Side chains at a nanobody interface with a Barwin domain-containing protein

The starting design is a 115-residue nanobody that sits with its CDR2 region against a largely hydrophobic patch of the target, a Barwin domain-containing protein from Tremella mesenterica. Every structure and outcome here is computed, and none has been measured.

Target sequence: MISTQIIFIMLVTTAWAAPTKTIMERATHTGRGVWYLPGGTPGIPSGTPGTCGYTNTNQDLVVGLSPQLFPEDDFCGRTVVITNTNNNFTATAQVVNECTTFLCPSTDDIEMSTTLFTTLGGYLIFGTFPVIWNFE

Starting nanobody: QVQLVESGGGLVQAGGSLRLSCAASGFTGNILLMAWYRQAPGKEREWVAAIEVIRDVTKYADSVKGRFTISRDNAKNTVYLQMNSLKPEDTAVYYCYVLSDTVYWGQGTQVTVSA

Here is the predicted structure of the unmutated complex.
Amino acid sequence: MISTQIIFIMLVTTAWAAPTKTIMERATHTGRGVWYLPGGTPGIPSGTPGTCGYTNTNQDLVVGLSPQLFPEDDFCGRTVVITNTNNNFTATAQVVNECTTFLCPSTDDIEMSTTLFTTLGGYLIFGTFPVIWNFE
Amino acid sequence: QVQLVESGGGLVQAGGSLRLSCAASGFTGNILLMAWYRQAPGKEREWVAAIEVIRDVTKYADSVKGRFTISRDNAKNTVYLQMNSLKPEDTAVYYCYVLSDTVYWGQGTQVTVSA
């Protein structure tokens, strides 16, 4: 005895099971860009590895992503395209770190080296600007 | 070697003025931002004022707006804090902060405002 009702229930439950990583890779992210110091805790020399294990400095064009993008999927080493929506300046950068929930409270928030932040026309003293960004 | 030397702290009566100085030396890279922080007894260190060096843009904590002025010498790596209309609540150790390749802190200078 095979019930047709079991087949319908299974089809309904699987209709929306797209992989989360694929959705995030294709999405346009709209959030806040904030600057940080790659490898820097106050009093520790530049060059301490980030979450991805790379050694970076403020002069590198690098970003950290929200903790919500770092669960089981590894975006380390991926290239992102970032636009400052105040001025439409655009640059590319490499994912090297996991941002904190303090600096990146939204999934779409992104932290940047000081060089990347100023290259995109940001003022360090104001701390943030609005961004759109995508994986390349 | 990087050094930050603060000066100009001391004892002053409420309503008085002091000028703090921080001379920065030994930097091989660009200085991006200079700031003052303070720490009162039993409290966490708090930001007071900052200046972004290249663009000469300033920002102040709400508690000091209109009373304190941050500035720097264009020819030198020296930052100043002019503190006017001082209150007993301004009593703290004041620390120089410099952002370059990483963050550098001064040793601090004591400011004491008596009633």
């Amino acid at each position: 005895m095979i019930s047709t009702q079991i087949i319908f229930i299974m089809l309904v439950t699987t209709a929306w099971a797209a992989p989360t990583k694929t959705i995030m890779e294709r999405a346009t992210h709209t959030g806040r860009g904030v600057w940080y110091l790659p490898g820097g805790t106050p009093g520790i020399p530049s060059g301490t590895p980030g979450t991805c294990g790379y050694t970076n400095t403020n002069q590198d064009l690098v970003v950290g992503l929200s903790p919500q993008l770092f669960p089981e999927d590894d975006f380390c080493g991926r290239t992102v395209v970032i636009t400052n929506t105040n001025n439409n300046f655009t640059a590319t950068a490499q994912v090297v770190n996991e941002c904190t929930t303090f600096l990146c409270p939204s999934t779409d928030d992104i932290e940047m080296s000081t060089t990347l932040f100023t290259t995109l026309g940001g003022y360090l003293i104001f701390g943030t600007f609005p961004v759109i960004w995508n994986f390349e | 070697q990087v050094q930050l030397v603060e000066s100009g702290g001391g004892l002053v009566q409420a309503g008085g003025s002091l000028r703090l100085s921080c001379a920065a030396s030994g930097f091989t890279g660009n200085i991006l931002l200079m700031a003052w922080y303070r720490q009162a007894p039993g409290k966490e260190r708090e930001w007071v004022a900052a200046i972004e060096v290249i663009r000469d843009v300033t920002k102040y904590a709400d508690s000091v707006k209109g009373r304190f002025t941050i500035s720097r010498d264009n020819a030198k790596n020296t930052v100043y804090l002019q503190m006017n209309s001082l209150k007993p609540e301004d009593t703290a150790v004041y620390y120089c902060y410099v952002l370059s390749d990483t963050v550098y802190w001064g040793q601090g200078t004591q400011v004491t405002v008596s009633a």

Numbering runs sequentially along each chain and follows no antibody scheme. In CDR2, binder A50 and K59 rest on target I125, while R55 and V57 lie against target Y123. Binder E52 touches target Y123 and L124 and hydrogen-bonds to the L124 backbone, and R55 bonds to the backbone of target G122. In CDR1, L32 and L33 meet target L124 and I125 respectively. In CDR3, L99 covers target W35 and L37, and the backbone at S100 and D101 bonds to target N58.

All replacements are in the binder. Each candidate is built on and compared with the baseline, the best design so far.

Would K59→I, in CDR2, disrupt binding to the target?

Result: No, it is predicted to enhance binding. Lysine lies against target I125, whereas isoleucine meets the rings of target Y123 and F126. A branched, uncharged side chain probably suits this aromatic surface better than a flexible, charged one. K59→I joins the baseline.

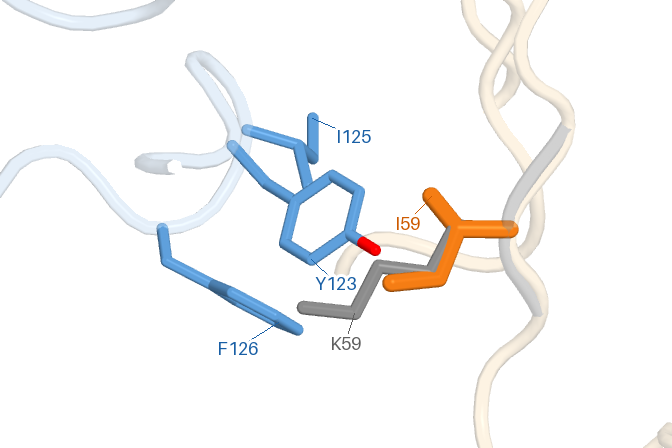
K59→I beside target Y123, I125 and F126, with the old binder laid onto the new pose, the old side chain gray, the new one orange and target residues blue. These views use one predicted model apiece and draw its polar contacts as dashes; the text goes by what most predictions agree on, which may be fewer bonds.

If we introduced D101→N in CDR3, should we expect the binder to improve?

Result: No, expect no meaningful change. In the current baseline, D101 only grazes target L37 and G40, and asparagine does the same. Removing the charge seems to matter little at this edge of the interface, and the baseline is unchanged.

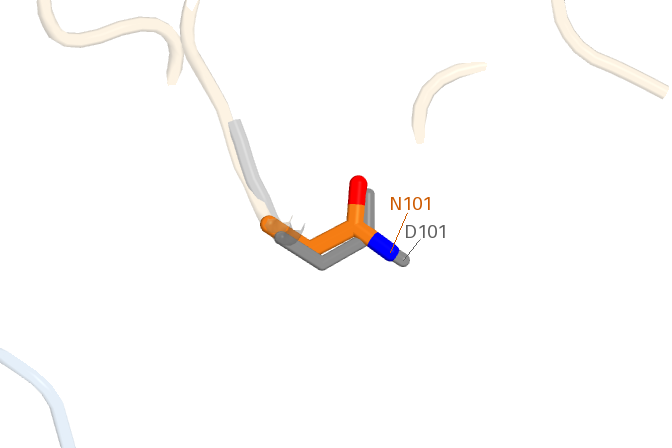
D101→N, with no target residue close enough to be drawn.

Would you expect L32→D in CDR1 and L99→F in CDR3 to destabilise the complex?

Result: Yes, the complex is likely to be greatly destabilised. In the baseline, L32 now rests on target T114, and L99 on target W35 and L37. The candidate cannot be placed reliably, so its contacts are unknown. Burying a charge at 32 or fitting a rigid ring at 99 could be costly, but the effects cannot be separated. Both leucines stay.

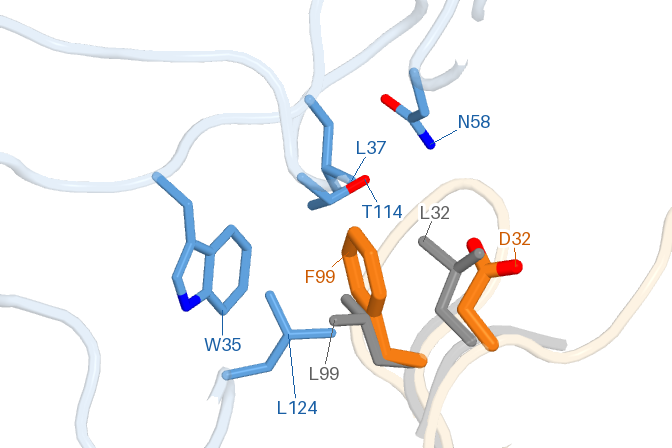
L32→D and L99→F laid onto the baseline pose, with target W35, L37, N58, T114 and L124.

Does the nanobody bind the target better with E52→F in CDR2?

Result: No, it is predicted to bind far worse. Glutamate lies along target Y123 and L124 and hydrogen-bonds to the L124 backbone. With phenylalanine, no dependable pose emerges. The ring cannot make that bond, which suggests that hydrophobic bulk is a poor substitute even beside hydrophobic neighbours. E52 is retained.

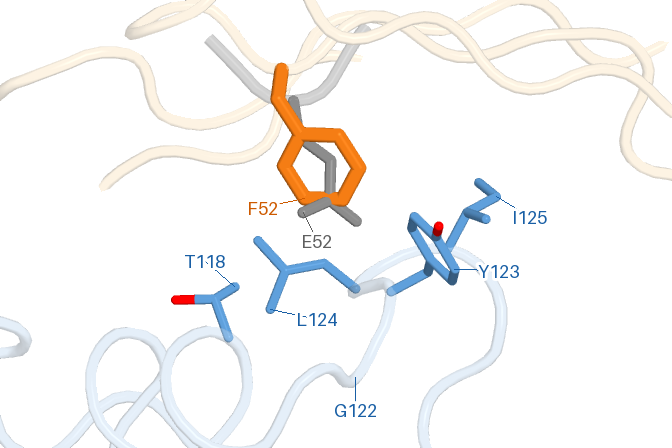
E52→F laid onto the baseline pose, with target T118, G122, Y123, L124 and I125.

Would D101→E disrupt binding to the target?

Result: No, predicted binding looks undisturbed. The longer acid still brushes target L37 and G40 and now just reaches target N58. Elsewhere, binder E52 gains a hydrogen bond to the backbone of target I125. These additions bring no clear benefit, so the baseline stands.

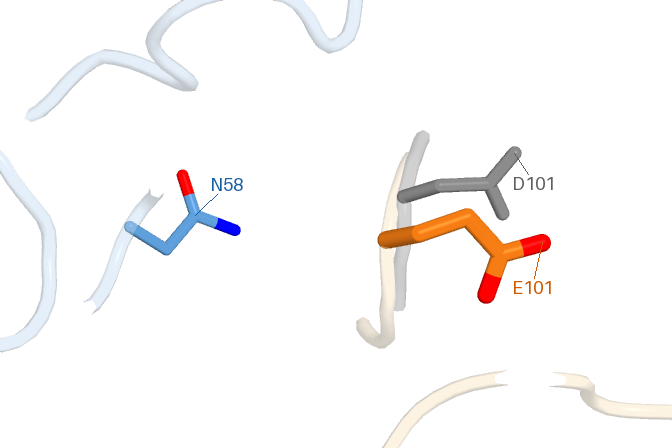
D101→E beside target N58.

If we introduced E52→K and R55→Q together in CDR2, should we expect the binder to improve?

Result: No, expect a steep decline. In the baseline, E52 bonds to the target L124 backbone, while R55 leans on target T118 and bonds to its backbone. The candidate has no trustworthy placement. Lysine reverses the charge at 52 and cannot accept a hydrogen bond, and glutamine shortens the reach at 55. Either could contribute, and neither is kept.

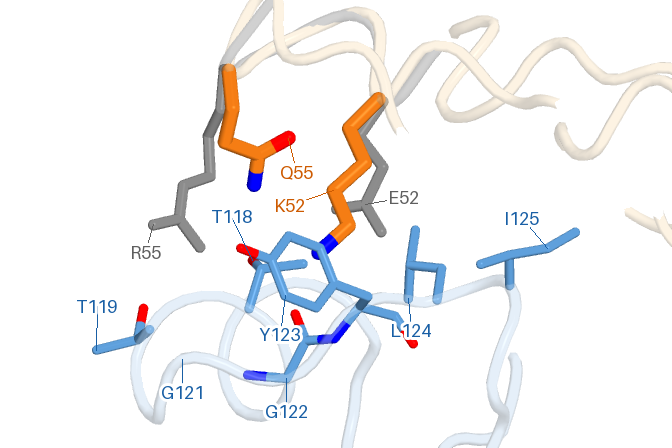
E52→K and R55→Q laid onto the baseline pose, with target residues including T118, Y123 and L124.

Would you expect E52→R to destabilise the binder–target complex?

Result: Yes, severe destabilisation is likely. Glutamate's fit against target Y123 and L124 again gives way to an uncertain pose. Arginine is polar, but it is larger and donates hydrogen bonds where glutamate accepts them. Taken with phenylalanine and lysine, this suggests that the L124 backbone needs an acceptor at binder position 52. Glutamate stays.

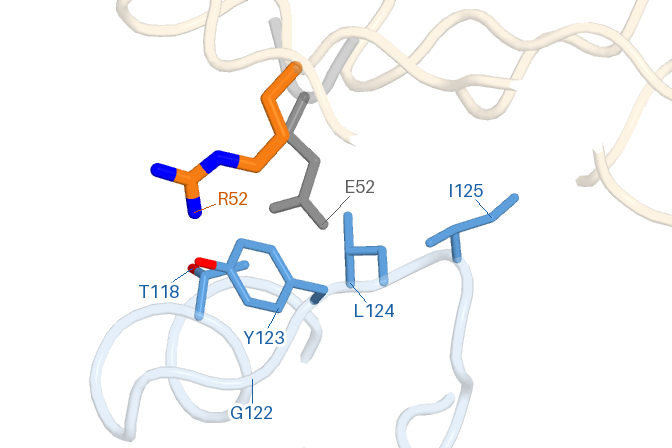
E52→R laid onto the baseline pose, with target T118, G122, Y123, L124 and I125.

Does the nanobody bind better with E52→D and R55→Y?

Result: No, modelled binding is worse. Aspartate keeps the charge but scarcely reaches target Y123 and L124, and the bond to L124 disappears. Tyrosine preserves the bond to the target T118 backbone and lies against target G121 and Y123. Binder I54 gains contact with target T118, while L32 leaves target T114. The shorter acid is a plausible cause, though tyrosine may share responsibility. The pair is dropped.

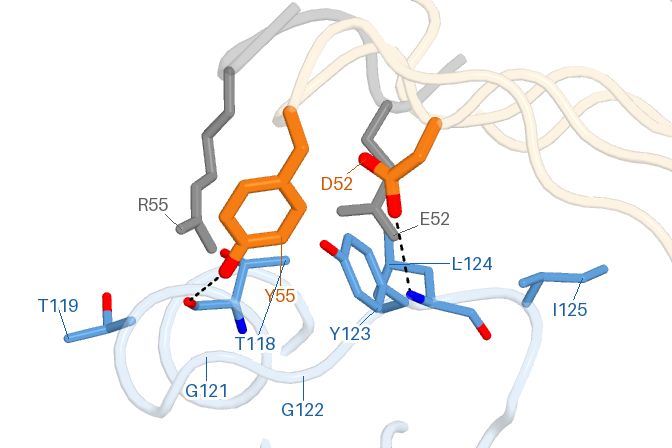
E52→D and R55→Y with target residues including T118, G121, Y123 and L124.

Would V57→F, in CDR2, disrupt binding to the target?

Result: No, binding looks undisturbed in the prediction. Phenylalanine rests on target Y123 just as valine does, although binder E52 loses its packing against that residue. There appears to be room for a larger hydrophobic group here but no net reward, so the baseline keeps valine.

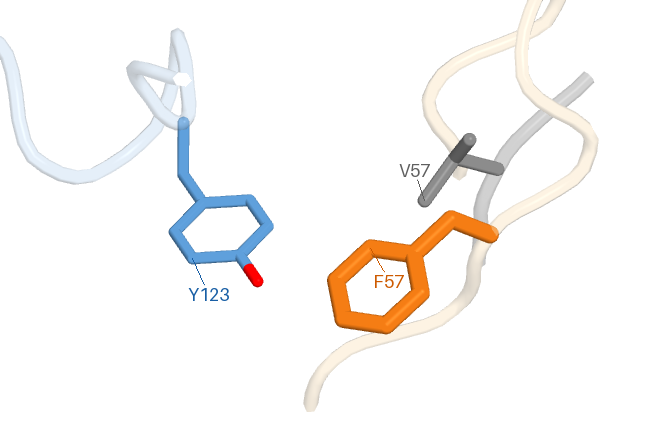
V57→F beside target Y123.

If we introduced I59→M and L99→M, should we expect improvement?

Result: No, expect a large decline. Methionine at 59 keeps target Y123 and F126 and adds I125. Methionine at 99 keeps target W35 but trades L37 for L124. These contacts do not explain so large a loss, though flexible methionines may cost more to hold in place than branched side chains. Neither replacement is carried forward.

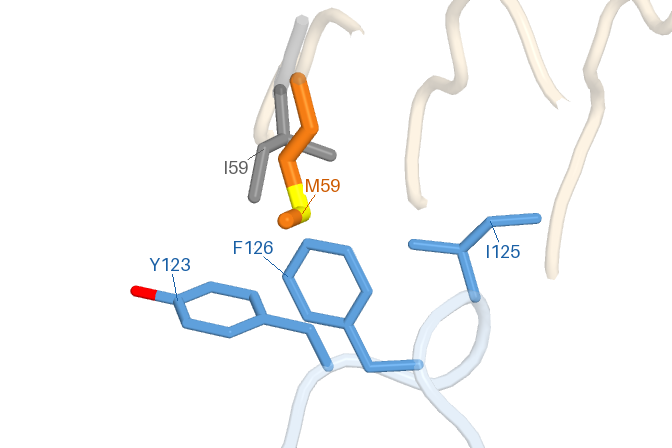
I59→M beside target Y123, I125 and F126.

Would you expect L33→I in CDR1, together with D101→N, to destabilise the complex?

Result: No, the complex is likely stabilised. Isoleucine touches target L124 and I125, as the baseline leucine does, and the faint contact at 101 moves from target L37 and G40 to T41. The pose also shifts. Binder N30 settles against target P42 and forms a backbone-to-backbone hydrogen bond with it, while L32 moves from target T114 to L37.

Isoleucine branches closer to the backbone than leucine, which may reseat CDR1. Since D101→N alone makes little difference, L33→I probably matters, either by itself or in concert with it. Both join K59→I in the baseline.

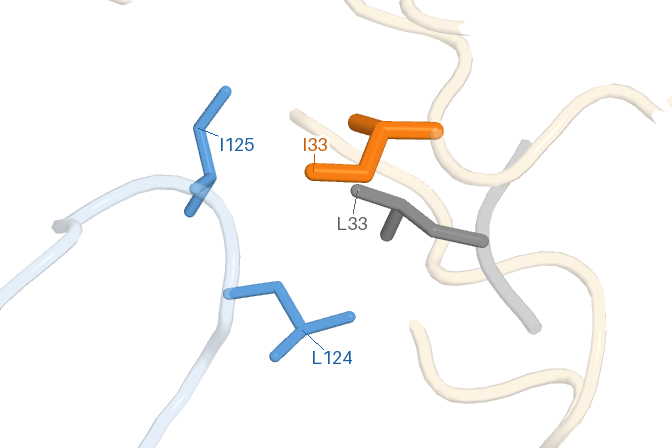
L33→I beside target L124 and I125.

Does the nanobody bind better with D56→S in CDR2?

Result: No, it is expected to bind much worse. D56 has no consistent contact with the target, yet the serine candidate finds no reliable pose. Contacts do not account for this. Aspartate may help to shape the loop that presents binder E52, R55 and V57, and it stays in the baseline.

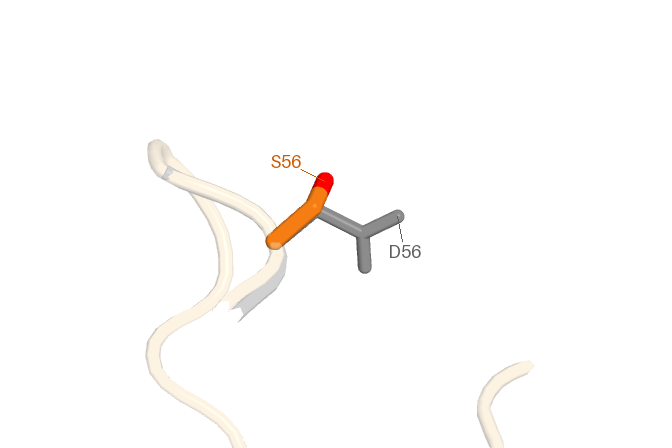
D56→S laid onto the baseline pose, with no target residue near enough to be drawn.

Would V57→P disrupt binding to the target?

Result: Yes, binding is predicted to be badly disrupted. Proline keeps valine's contact with target Y123 and adds I125, but the nanobody adopts a different pose. Proline restricts the backbone and removes its amide hydrogen. Because phenylalanine is tolerated here in an earlier baseline, backbone distortion seems a likelier cause than size. Valine remains.

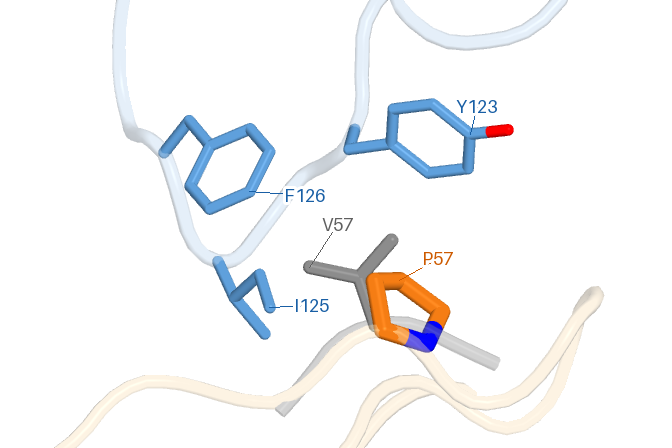
V57→P with target Y123, I125 and F126, the old binder laid onto the new pose.

If we introduced D56→S and V57→P together, should we expect the binder to improve?

Result: No, expect a sharp decline. Position 56 still lacks a steady partner, and proline again meets target Y123 and I125. As the pose shifts, binder N30 loses its hold on target P42, and L32 leaves target L37 for T114 and L124. Binder E52 gains a bond to the target I125 backbone. Each replacement is strongly unfavorable alone, and pairing them offers no rescue, so both are discarded.

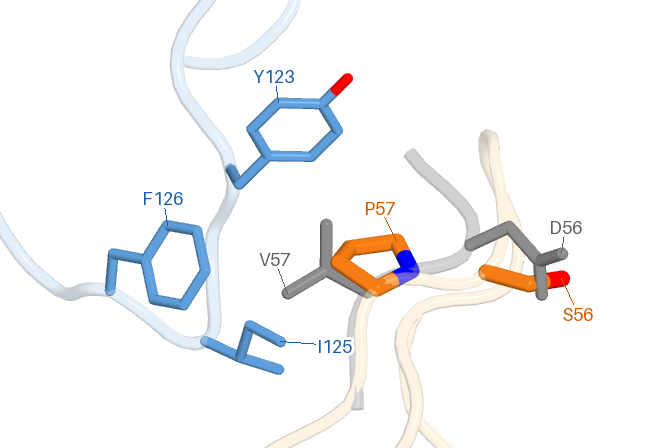
D56→S and V57→P with target Y123, I125 and F126, the old binder laid onto the new pose.

Would you expect R55→D and I59→L to destabilise the complex?

Result: Yes, it is likely destabilised. Arginine lies against target T118, whereas the short aspartate finds no lasting contact. Leucine at 59 keeps target Y123 but loses F126. Binder E52 gains a bond to the target I125 backbone, and N101 sits more firmly on target T41. The losses at 55 and 59 probably outweigh these gains, though their shares are unknown. The baseline holds.

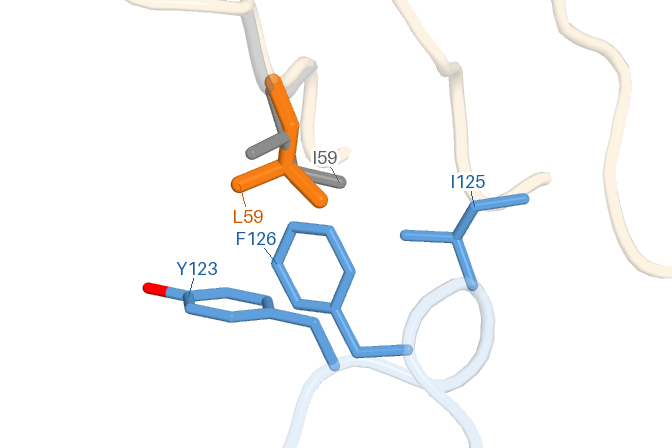
I59→L beside target Y123, I125 and F126.

Does the nanobody bind better with I54→V in CDR2 and Y97→W in CDR3?

Result: No, computed binding is far worse. I54 skims target P42 and Y97 rests on target I125, but neither new residue keeps a steady contact. The pose shifts, separating binder N30 from target P42 and moving L32 from target L37 to L124. Binder R55 bonds to the target G122 backbone, and I59 picks up target I125. The larger tryptophan may not fit, or the smaller valine may give less support near P42. Neither is adopted.

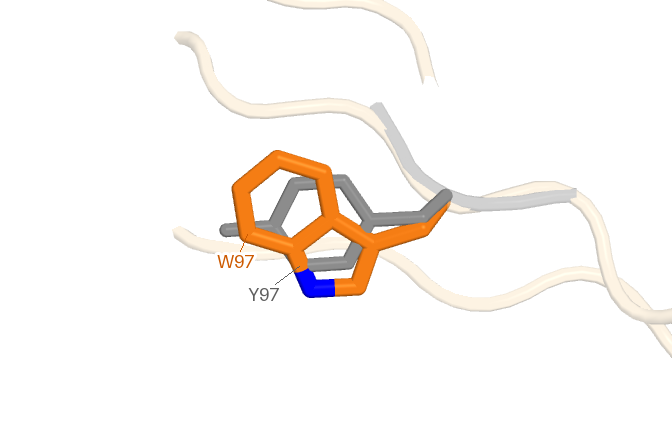
Y97→W with the old binder laid onto the new pose and no target residue close enough to be drawn.

The best design overall carries L33→I, K59→I and D101→N. It is predicted to be far better than the start, with moderate confidence in its modelled interface.

Final nanobody: QVQLVESGGGLVQAGGSLRLSCAASGFTGNILIMAWYRQAPGKEREWVAAIEVIRDVTIYADSVKGRFTISRDNAKNTVYLQMNSLKPEDTAVYYCYVLSNTVYWGQGTQVTVSA

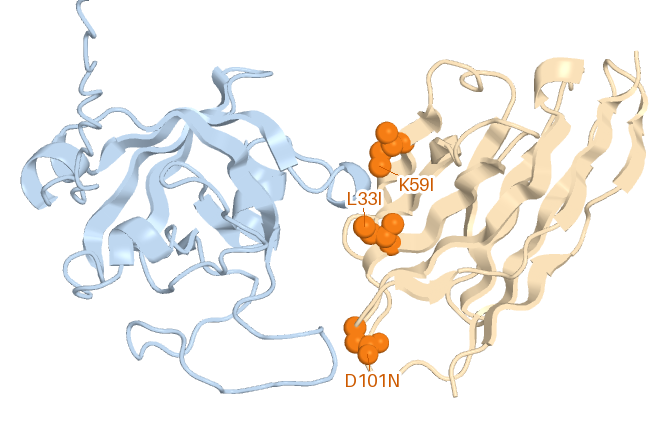
The whole final complex, with the target pale blue, the binder pale orange and the side chains that differ from the start as orange spheres.

The predictions favor a binder that covers target Y123, L124, I125 and F126 with hydrophobic side chains. Isoleucine at binder position 59 spans the target's aromatic rings, and isoleucine at 33 meets L124 and I125. Binder A50, Y97 and framework Y37 also surround target I125, while framework W47 meets target F126. Position 57 accepts valine or phenylalanine against target Y123. Beside this patch, the favored pose places binder N30 on target P42, L32 on target L37 and P42, and L99 on target W35.

Among the binder's polar residues, the predictions favor glutamate at 52, apparently as an acceptor long enough to reach the target L124 backbone, and aspartate at 56 despite its lack of steady contact. Arginine at 55 supplies packing on target T118, while position 101 tolerates aspartate, glutamate or asparagine. They argue against aromatic or positive residues at 52, serine at 56 and proline at 57. Aspartate at 32, 52 or 55, tryptophan at 97, and the alternatives tried to I59 and L99 also look unfavorable, although that evidence comes mostly from paired replacements.